# Mutating a nanobody against a bacterial ABM domain-containing protein

The target, a bacterial ABM domain-containing protein, had the sequence: MILIAKASFPPSSLKEAAKIFSRLPKLPATVKRHGPFFRFDEKGNFLYFSLFKFSEARISFEEKKFLLQRLQAFRDVPGFASSVEEWMNMEETLDAIKKGSADETARTGQP

The starting binder, a nanobody, had the sequence: EVQLVESGGGLVQPGGSLRLSCAASGFTSSDYPGAWFRQAPGKEREGVSGITSILGETYYADSVKGRFTISSDNAKNTVYLQMNSLRPEDTAVYYCARSRTLLILGIRPEEYSYWGKGTLVTVSS

Predicted complex (target, then binder):
């Protein structure tokens, strides 16, 4: 399971956002971050992107809670917006497809 | 496909109570936030209450604070709105909504991707 976190800040909020970011607690050892990645959009907004990979186990409730609490630290920053969405990796997608095929095979009696 | 089904609406006297339920089907996780919105005749849809399942945070419009309570049953993937001390101005169609983002910052409609058909609540003598 993968979490994709996105955020945006107007340029006027960057100093406040940077201060909050520097004080965030460290990620748990079971969470691997790719990023953070940044760019500015055509309006000068600061855009953030990170991809969080978890151990082979499903993302635990506590890991989700921890990551959401980190992003919630920015809730009072003017113009802050975010999205956090769950994504399947290739292996998880293939397993879902195999499970669907196996269920159909068992129902029809086909090997 | 995600479907949201509201229930529990009806006619009630001022000062009465109702409990709205919103059962989600086709939704893969109960971790995503839920909310209630309402729309009275001739008015714009307004946010009533929201809940984050993971953070356990609740949000209320000022007009309903202390009277309404939002809750969730994650095992049933269902969000509830307990409405107490109902007033005629609470008369509206109430809509359930669910987000596709794990983090919401309030009861803003743009944070919600899935919507129910609505259930009518009438508060009248």
């Amino acid at each position: 399971m993968i979490l994709i976190a996105k955020a945006s800040f107007p340029p006027s909020s960057l100093k406040e956002a940077a201060k909050i970011f520097s004080r965030l607690p460290k990620l748990p050892a079971t969470v691997k971050r790719h990023g953070p990645f940044f760019r500015f959009d055509e309006k000068g907004n600061f855009l953030y992107f990170s991809l969080f990979k978890f151990s082979e186990a499903r993302i635990s409730f506590e890991e989700k809670k921890f990551l959401l609490q980190r992003l919630q630290a920015f809730r009072d920053v003017p113009g802050f917006a975010s999205s956090v969405e769950e994504w399947m990796n290739m292996e998880e997608t293939l397993d879902a497809i195999k499970k669907g095929s196996a269920d159909e095979t068992a129902r029809t009696g086909q090997p | 496909e995600v479907q949201l089904v509201e229930s529990g609406g009806g006619l009630v006297q001022p000062g009465g109570s109702l409990r709205l339920s919103c059962a989600a089907s086709g939704f893969t996780s109960s971790d995503y936030p839920g909310a209630w919105f309402r729309q009275a005749p001739g008015k714009e849809r307004e946010g009533v209450s929201g809940i984050t399942s993971i953070l356990g945070e609740t949000y209320y419009a000022d007009s309903v604070k202390g009277r309404f309570t939002i809750s969730s049953d994650n095992a049933k993937n269902t969000v509830y709105l307990q409405m107490n001390s109902l007033r005629p101005e609470d008369t509206a169609v109430y809509y359930c909504a669910r987000s596709r983002t794990l983090l919401i910052l309030g009861i803003r409609p743009e944070e919600y991707s899935y919507w129910g058909k609505g259930t009518l609540v009438t508060v009248s003598s």

The target site combined a helical surface (Phe61, Lys64, Lys65, Leu68, Gln69, Gln72, Arg75) with strand residues (Leu3 and Ser82 to Glu86) and Met1. Numbering runs sequentially along each chain, without an antibody scheme. All structures and binding effects described here were computed, and none was measured. Each mutant was made from, and compared with, the best design so far, called the current lead.

## 1. L103G

The binder's Leu103, in CDR3, packed against target Leu71 and Gln72. With glycine in its place, the binder was predicted to underperform the starting design, and no reliable pose emerged. In this background, the loop may have needed leucine's packing or its more restricted backbone.

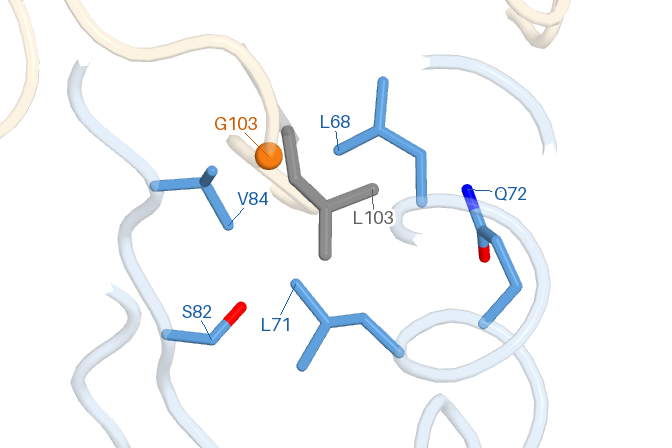
L103G near target Leu68, Leu71 and Gln72, with the old side chain gray, the new one orange and target residues blue. The close-ups each come from a single predicted structure, whose polar contacts are dashed; some don't hold up in repeat predictions, and the text doesn't count them.

## 2. S29Y/T101E/L102R

Binder Ser29, in CDR1, grazed target Lys64 and Glu86. In CDR3, Thr101 and Leu102 hydrogen-bonded to the backbone of target Val84, and Leu102 also packed against Leu68, Val84 and Glu86. For this binder, the combination greatly hindered predicted binding. The complex could not be modelled reliably; placing charged arginine against a largely nonpolar patch was one plausible cause.

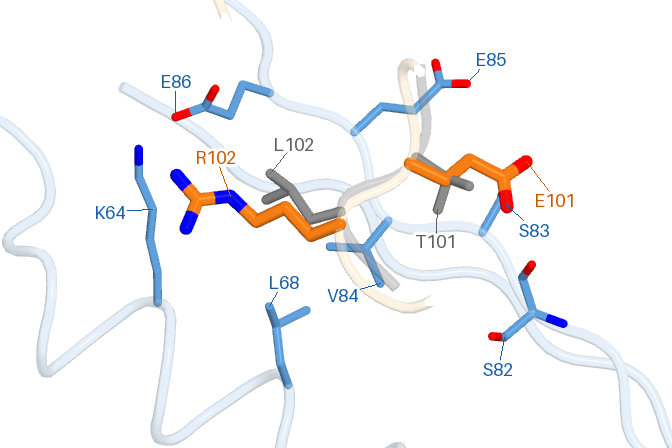
L102R and T101E, overlaid on the earlier pose, near target Leu68 and Ser82 to Glu86.

## 3. D31L/T101N/L105S/S113A

Binder Asp31, in CDR1, formed a salt bridge with target Lys64. In CDR3, Thr101 bonded to the Val84 backbone, Leu105 lay against Arg75 and Phe80, and Ser113 had no lasting contact. Applied to the current lead, these mutations favored predicted binding and were carried forward.

Leu31 packed against Phe61, while Ser105 and Ala113 stayed clear of the target. Asn101 hydrogen-bonded to the backbones of both Ser82 and Val84 and rested on Ser83. Elsewhere, binder Leu55 gained Lys65 and Leu103 gained Leu68, while Tyr32 lost its packing and backbone bond with Glu86. An amide side chain can both donate and accept hydrogen bonds, which suits an exposed strand edge, although asparagine's contribution was not isolated.

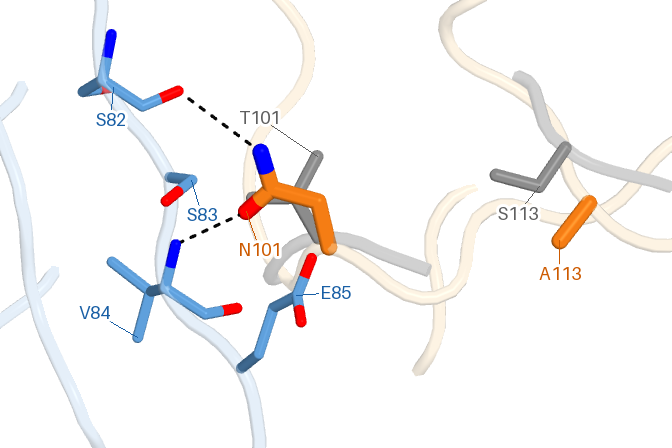
T101N and S113A, shown with target Ser82 to Glu85.

## 4. S29L/L55I/E57D/L102I

Binder Ser29 brushed target Glu86. In CDR2, Leu55 packed against Lys65, Leu68 and Gln69, and Glu57 made a hydrogen bond to Gln72 and a salt bridge to Arg75. Leu102 covered Leu3, Leu68 and Val84. The mutant fell far short of the current lead in the predictions and had no dependable pose. Although mostly conservative, the changes altered shape: aspartate has less reach than glutamate, and isoleucine branches closer to the backbone than leucine.

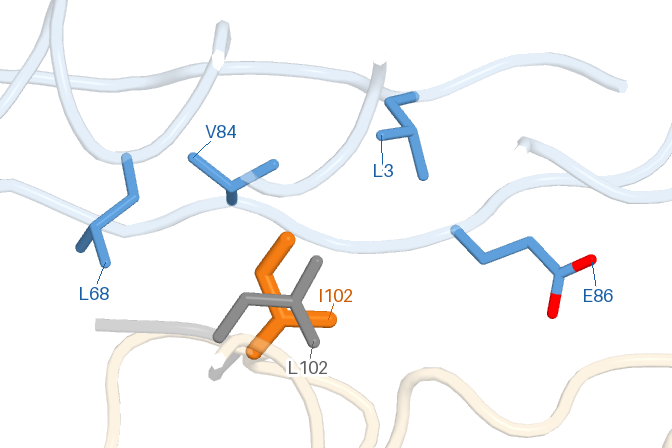
L102I among target Leu3, Leu68, Val84 and Glu86.

## 5. I54D

Binder Ile54, in CDR2, sat against target Phe61, Lys65 and Leu68. Aspartate here severely hindered predicted binding and left the pose uncertain. Despite the nearby lysines, this patch apparently called for a nonpolar partner, probably because burying a carboxylate against phenylalanine and leucine is costly.

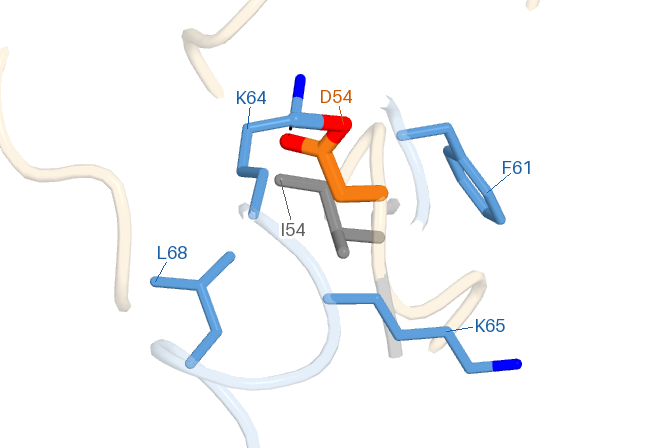
I54D beside target Phe61, Lys64, Lys65 and Leu68.

## 6. L55F/E57Y/L102H

Binder Leu55 and Leu102 both touched target Leu68, while Glu57 engaged Gln72 and Arg75. Introducing rings at these positions strongly disfavored predicted binding, and no trustworthy complex resulted. The rings may have fitted poorly where leucines had lain, and tyrosine could not reproduce the salt bridge.

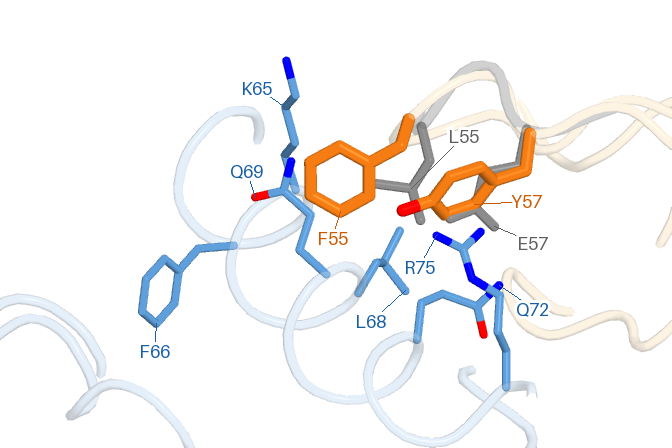
L55F and E57Y, overlaid on the earlier pose, near target Lys65, Leu68, Gln72 and Arg75.

## 7. L55D/R100K/L102F

Binder Leu55 lay on the target helix, Arg100 of CDR3 grazed Val84 and Glu85, and Leu102 packed between helix and strand. With these mutations, the binder was expected to underperform the current lead by a wide margin. Its placement was unresolved. Lysine preserved the charge at position 100, so suspicion fell more on the replaced leucines.

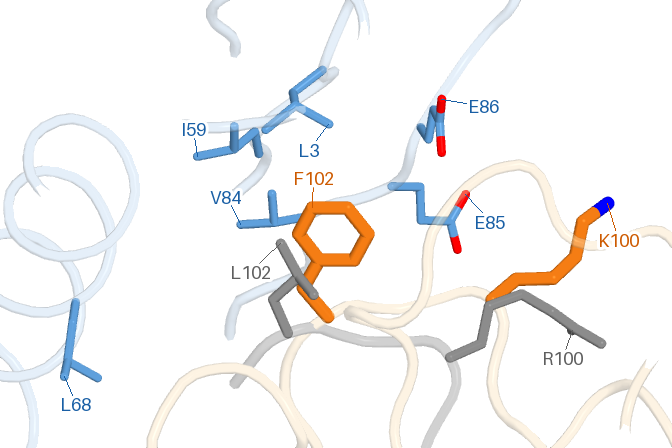
L102F and R100K near target Leu3, Leu68 and Val84 to Glu86.

## 8. T52N

Binder Thr52, in CDR2, made no persistent contact with the target. Asparagine helped predicted binding, and this mutant became the current lead. Asn52 also stayed off the target, but Leu103 gained packing on Ser82 and Ser83 while leaving Gln72, and Leu55 left Lys65. An indirect effect on loop conformation was possible, though the contacts did not establish it.

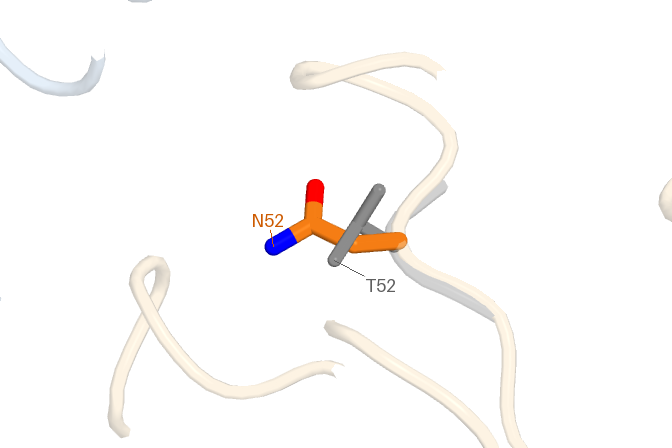
T52N with the two binders superimposed and no target residue close enough to draw.

## 9. N101Y/L102P/L103S/S105G

In CDR3, Asn101 and Leu102 hydrogen-bonded to the target strand, Leu103 touched Leu68, Leu71 and Ser82 to Val84, and Ser105 skimmed Arg75. The mutations heavily disfavored predicted binding, with no credible pose. Proline lacks a backbone NH and tyrosine lacks asparagine's amide, so pairing with the strand may have been disrupted.

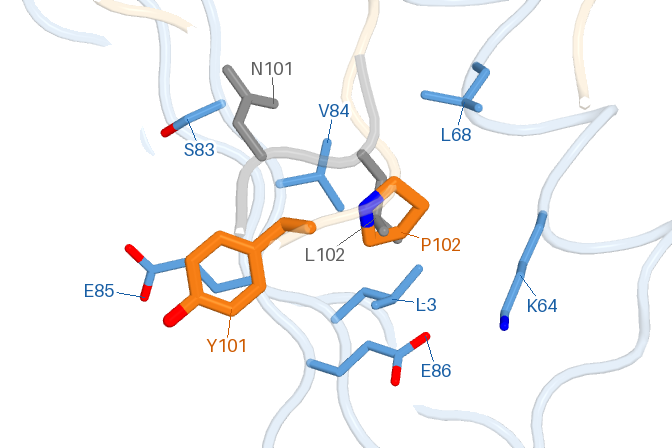
L102P and N101Y near target Leu68 and Ser83 to Glu86.

## 10. P33A/I54V/G106R

Binder Ile54 packed against target Phe61, Lys64, Lys65 and Leu68, whereas Pro33 (CDR1) and Gly106 (CDR3) had no stable contacts. This mutant was predicted to perform far below the current lead and could not be placed reliably. Valine may have underfilled the patch, but replacing proline and glycine could equally have reshaped the loops.

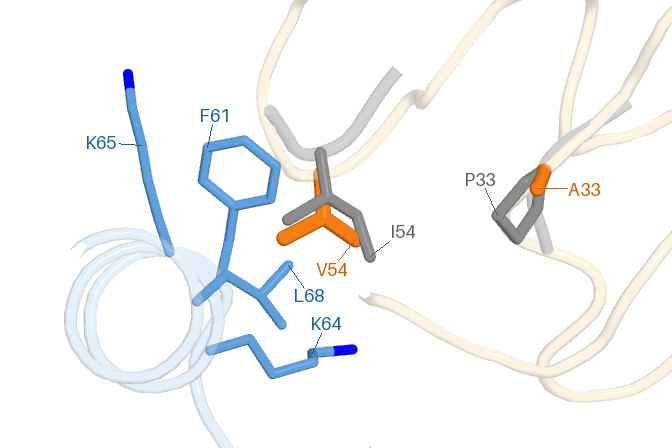
I54V and P33A, shown with target Phe61, Lys64, Lys65 and Leu68.

## 11. N101I/L103G/G106R

Binder Asn101 bonded to the backbones of target Ser82 and Val84, Leu103 spanned helix and strand, and Gly106 was away from the interface. Together, the mutations greatly hindered predicted binding.

Ile101 packed on Ser83 and Glu85 without those hydrogen bonds, Gly103 only brushed Leu68 and Val84, and Arg106 found no partner. New hydrogen bonds from binder Ser30 to Lys64 and Glu86 apparently could not offset the looser hold on the strand.

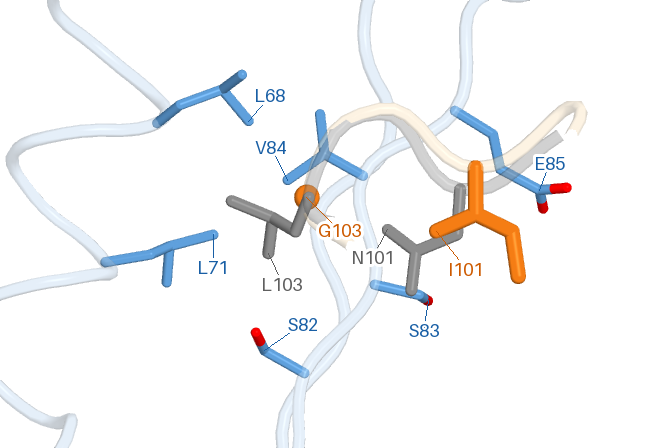
L103G and N101I near target Leu68, Leu71 and Ser82 to Glu85.

## 12. L31S/Y32V/R100Y/L103M

In CDR1, Leu31 packed on target Phe61 and Tyr32 grazed Glu86. In CDR3, Arg100 formed a salt bridge with Glu85 and Leu103 lay between helix and strand. The set was roughly neutral for predicted binding and was not retained.

Ser31 only skimmed Phe61, Val32 made no steady contact, and Tyr100 packed on Glu85 without a salt bridge. Met103 kept most of leucine's contacts and reached Gln72. These positions seemed tolerant, although gains and losses might have cancelled.

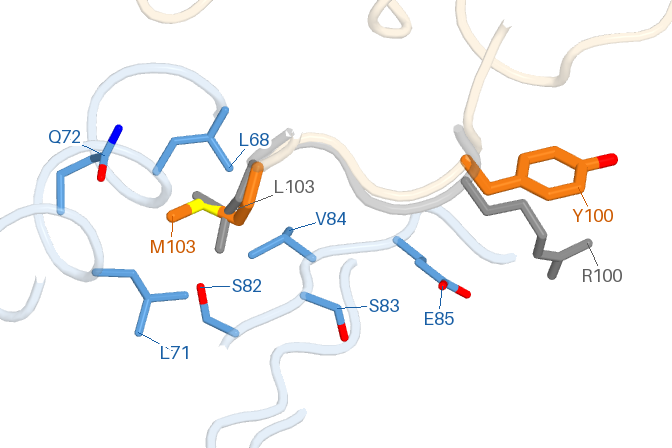
L103M and R100Y near target Leu68, Leu71, Gln72 and Glu85.

## 13. L31D/N101T/L103G/A113S

Binder Leu31 touched target Phe61, Asn101 bonded to the strand, Leu103 packed across helix and strand, and Ala113 was clear of the target. The mutant trailed the current lead badly in the predictions.

Asp31 restored the salt bridge to Lys64, and Ser113 made no contact. Thr101 kept Ser83 and the Val84 bond but lost the bond to Ser82, while Gly103 merely grazed Leu68. Weakening both CDR3 positions together may have outweighed the salt bridge.

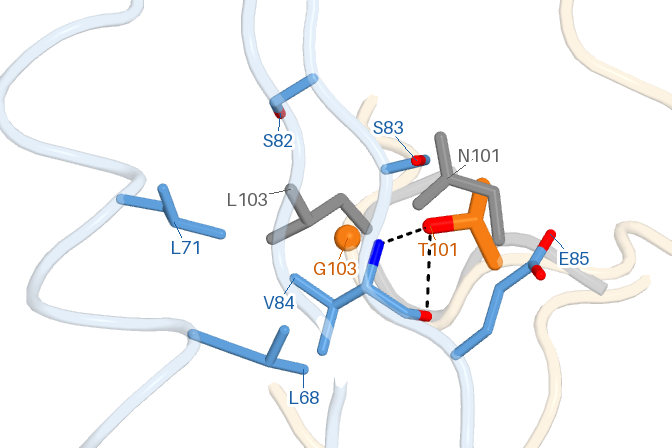
N101T and L103G beside target Leu68, Leu71 and Ser82 to Glu85.

## 14. L31D/N101T/L103G

Here Ala113 was kept, while Leu31 (on target Phe61), Asn101 (on the strand) and Leu103 (across helix and strand) changed as before. These mutations also hindered predicted binding, though less severely.

The mutated residues made the same contacts as in the preceding mutant, and binder Tyr32 gained a hydrogen bond to the Glu86 backbone. The comparison favored alanine over serine at position 113 in this background, presumably indirectly, since neither touched the target.

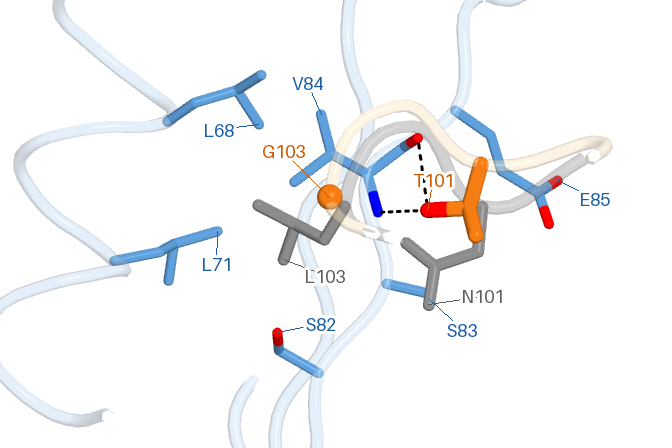
N101T and L103G with target Leu68, Leu71 and the strand from Ser82 to Glu85.

## 15. Y32Q/S53Q/L55W/L102T

Binder Tyr32 and Ser53 (CDR2) lightly touched target Glu86 and Phe61, respectively. Leu55 packed on Leu68, Gln69 and Gln72, and Leu102 on Leu68 and Val84. Applied to the current lead, the mutations sharply disfavored predicted binding and gave no convincing pose. Bulky tryptophan and small, polar threonine may both have been poor substitutes for leucine around Leu68.

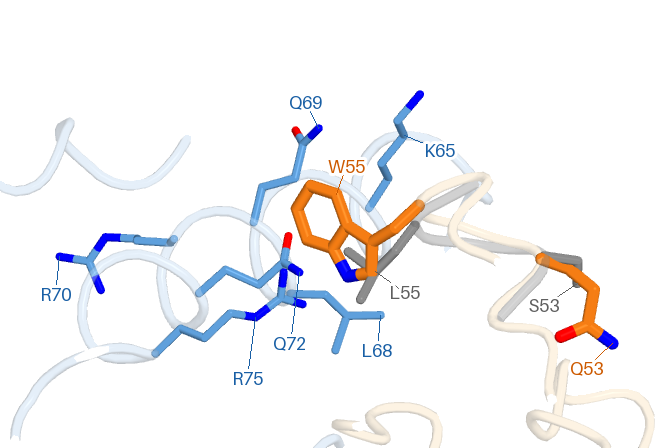
L55W and S53Q, overlaid on the earlier pose, near target Lys65, Leu68, Gln69 and Gln72.

## 16. L31D/L103G/I104V

Binder Leu31 rested on target Phe61, Leu103 spanned helix and strand, and its CDR3 neighbor Ile104 had no lasting contact. With these mutations, the binder was predicted to outperform the current lead, which it replaced.

Asp31 packed against Lys64 and formed a salt bridge with it, Gly103 brushed Leu68 and Val84, and Val104 stayed clear. Binder Tyr32 gained packing on Glu86, and Leu102 on Lys64. Unlike every earlier mutant containing L103G, this one had Asn101, whose hold on the strand may have made leucine dispensable. A contribution from I104V could not be excluded.

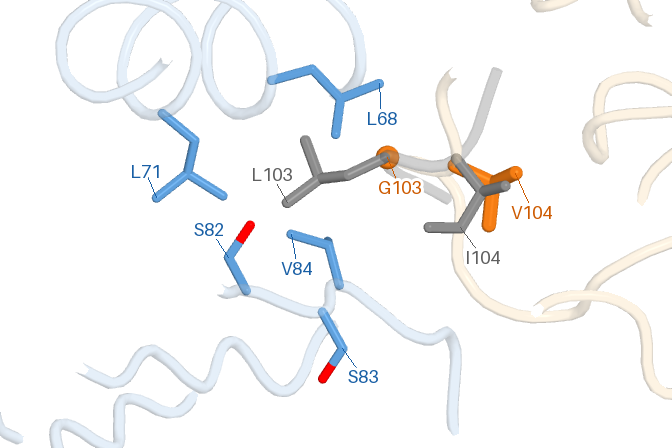
L103G and I104V near target Leu68, Leu71 and Ser82 to Val84.

## 17. N101T/V104N/S105P/E111L

In CDR3, Asn101 bonded to target Ser82 and Val84, Ser105 grazed Arg75, and Val104 and Glu111 had no steady partners. For this binder, the changes greatly hindered predicted binding.

Thr101 again lacked the Ser82 bond, Asn104 skimmed Gln72, and Pro105 and Leu111 stayed off the target. Binder Arg100 gained packing on Glu85, but Asp31 and Tyr32 lost theirs on Lys64 and Glu86. The result was consistent with a preference for Asn101, though proline may also have distorted the loop.

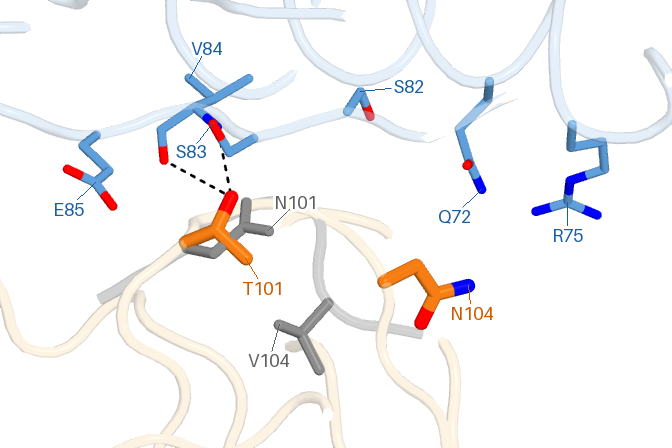
N101T and V104N near target Gln72, Arg75 and Ser82 to Glu85.

## The final design and the preferences of the target

The best design was mutant 16, carrying T52N/T101N/L103G/I104V/L105S/S113A relative to the start: EVQLVESGGGLVQPGGSLRLSCAASGFTSSDYPGAWFRQAPGKEREGVSGINSILGETYYADSVKGRFTISSDNAKNTVYLQMNSLRPEDTAVYYCARSRNLGVSGIRPEEYAYWGKGTLVTVSS

Its predicted binding was far better than that of the starting nanobody, and its interface was modelled with moderate confidence.

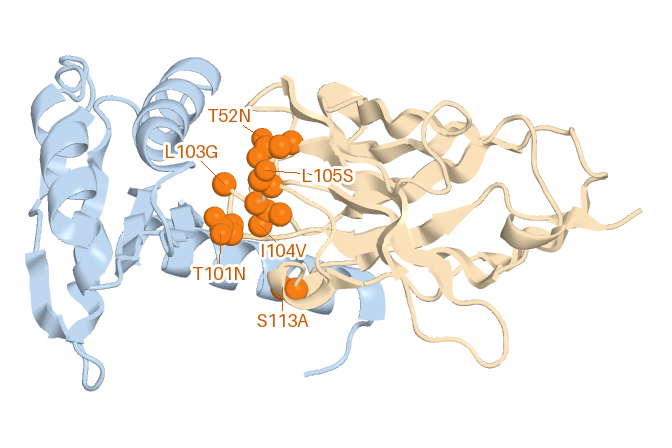
The final complex, with the target pale blue, the binder pale orange and side chains that differ from the start as orange spheres.

The predictions favored a nonpolar center around target Leu68, supplied by binder Ile54, Leu55 and Leu102, with Ile54 also covering Phe61. Beside it, they favored hydrogen bonds to the target strand, from Asn101 to the Ser82 and Val84 backbones and from the Leu102 backbone to Val84. Polar partners lined the rim: binder Asp31 for Lys64, Glu57 for Gln72 and Arg75, Tyr32 for Glu86, and Ser29 for Lys64 and Glu86. Position 31 was flexible, since leucine and serine also appeared in competitive designs. Asn52 and Ala113 were favored without touching the target.

The predictions argued most directly against aspartate at position 54. Every mutant that replaced Leu55, Glu57, Leu102 or Asn101 also fared worse, although always alongside other mutations. Position 103 accepted leucine, methionine or glycine, but glycine was favored only in the company of Asn101 and Val104.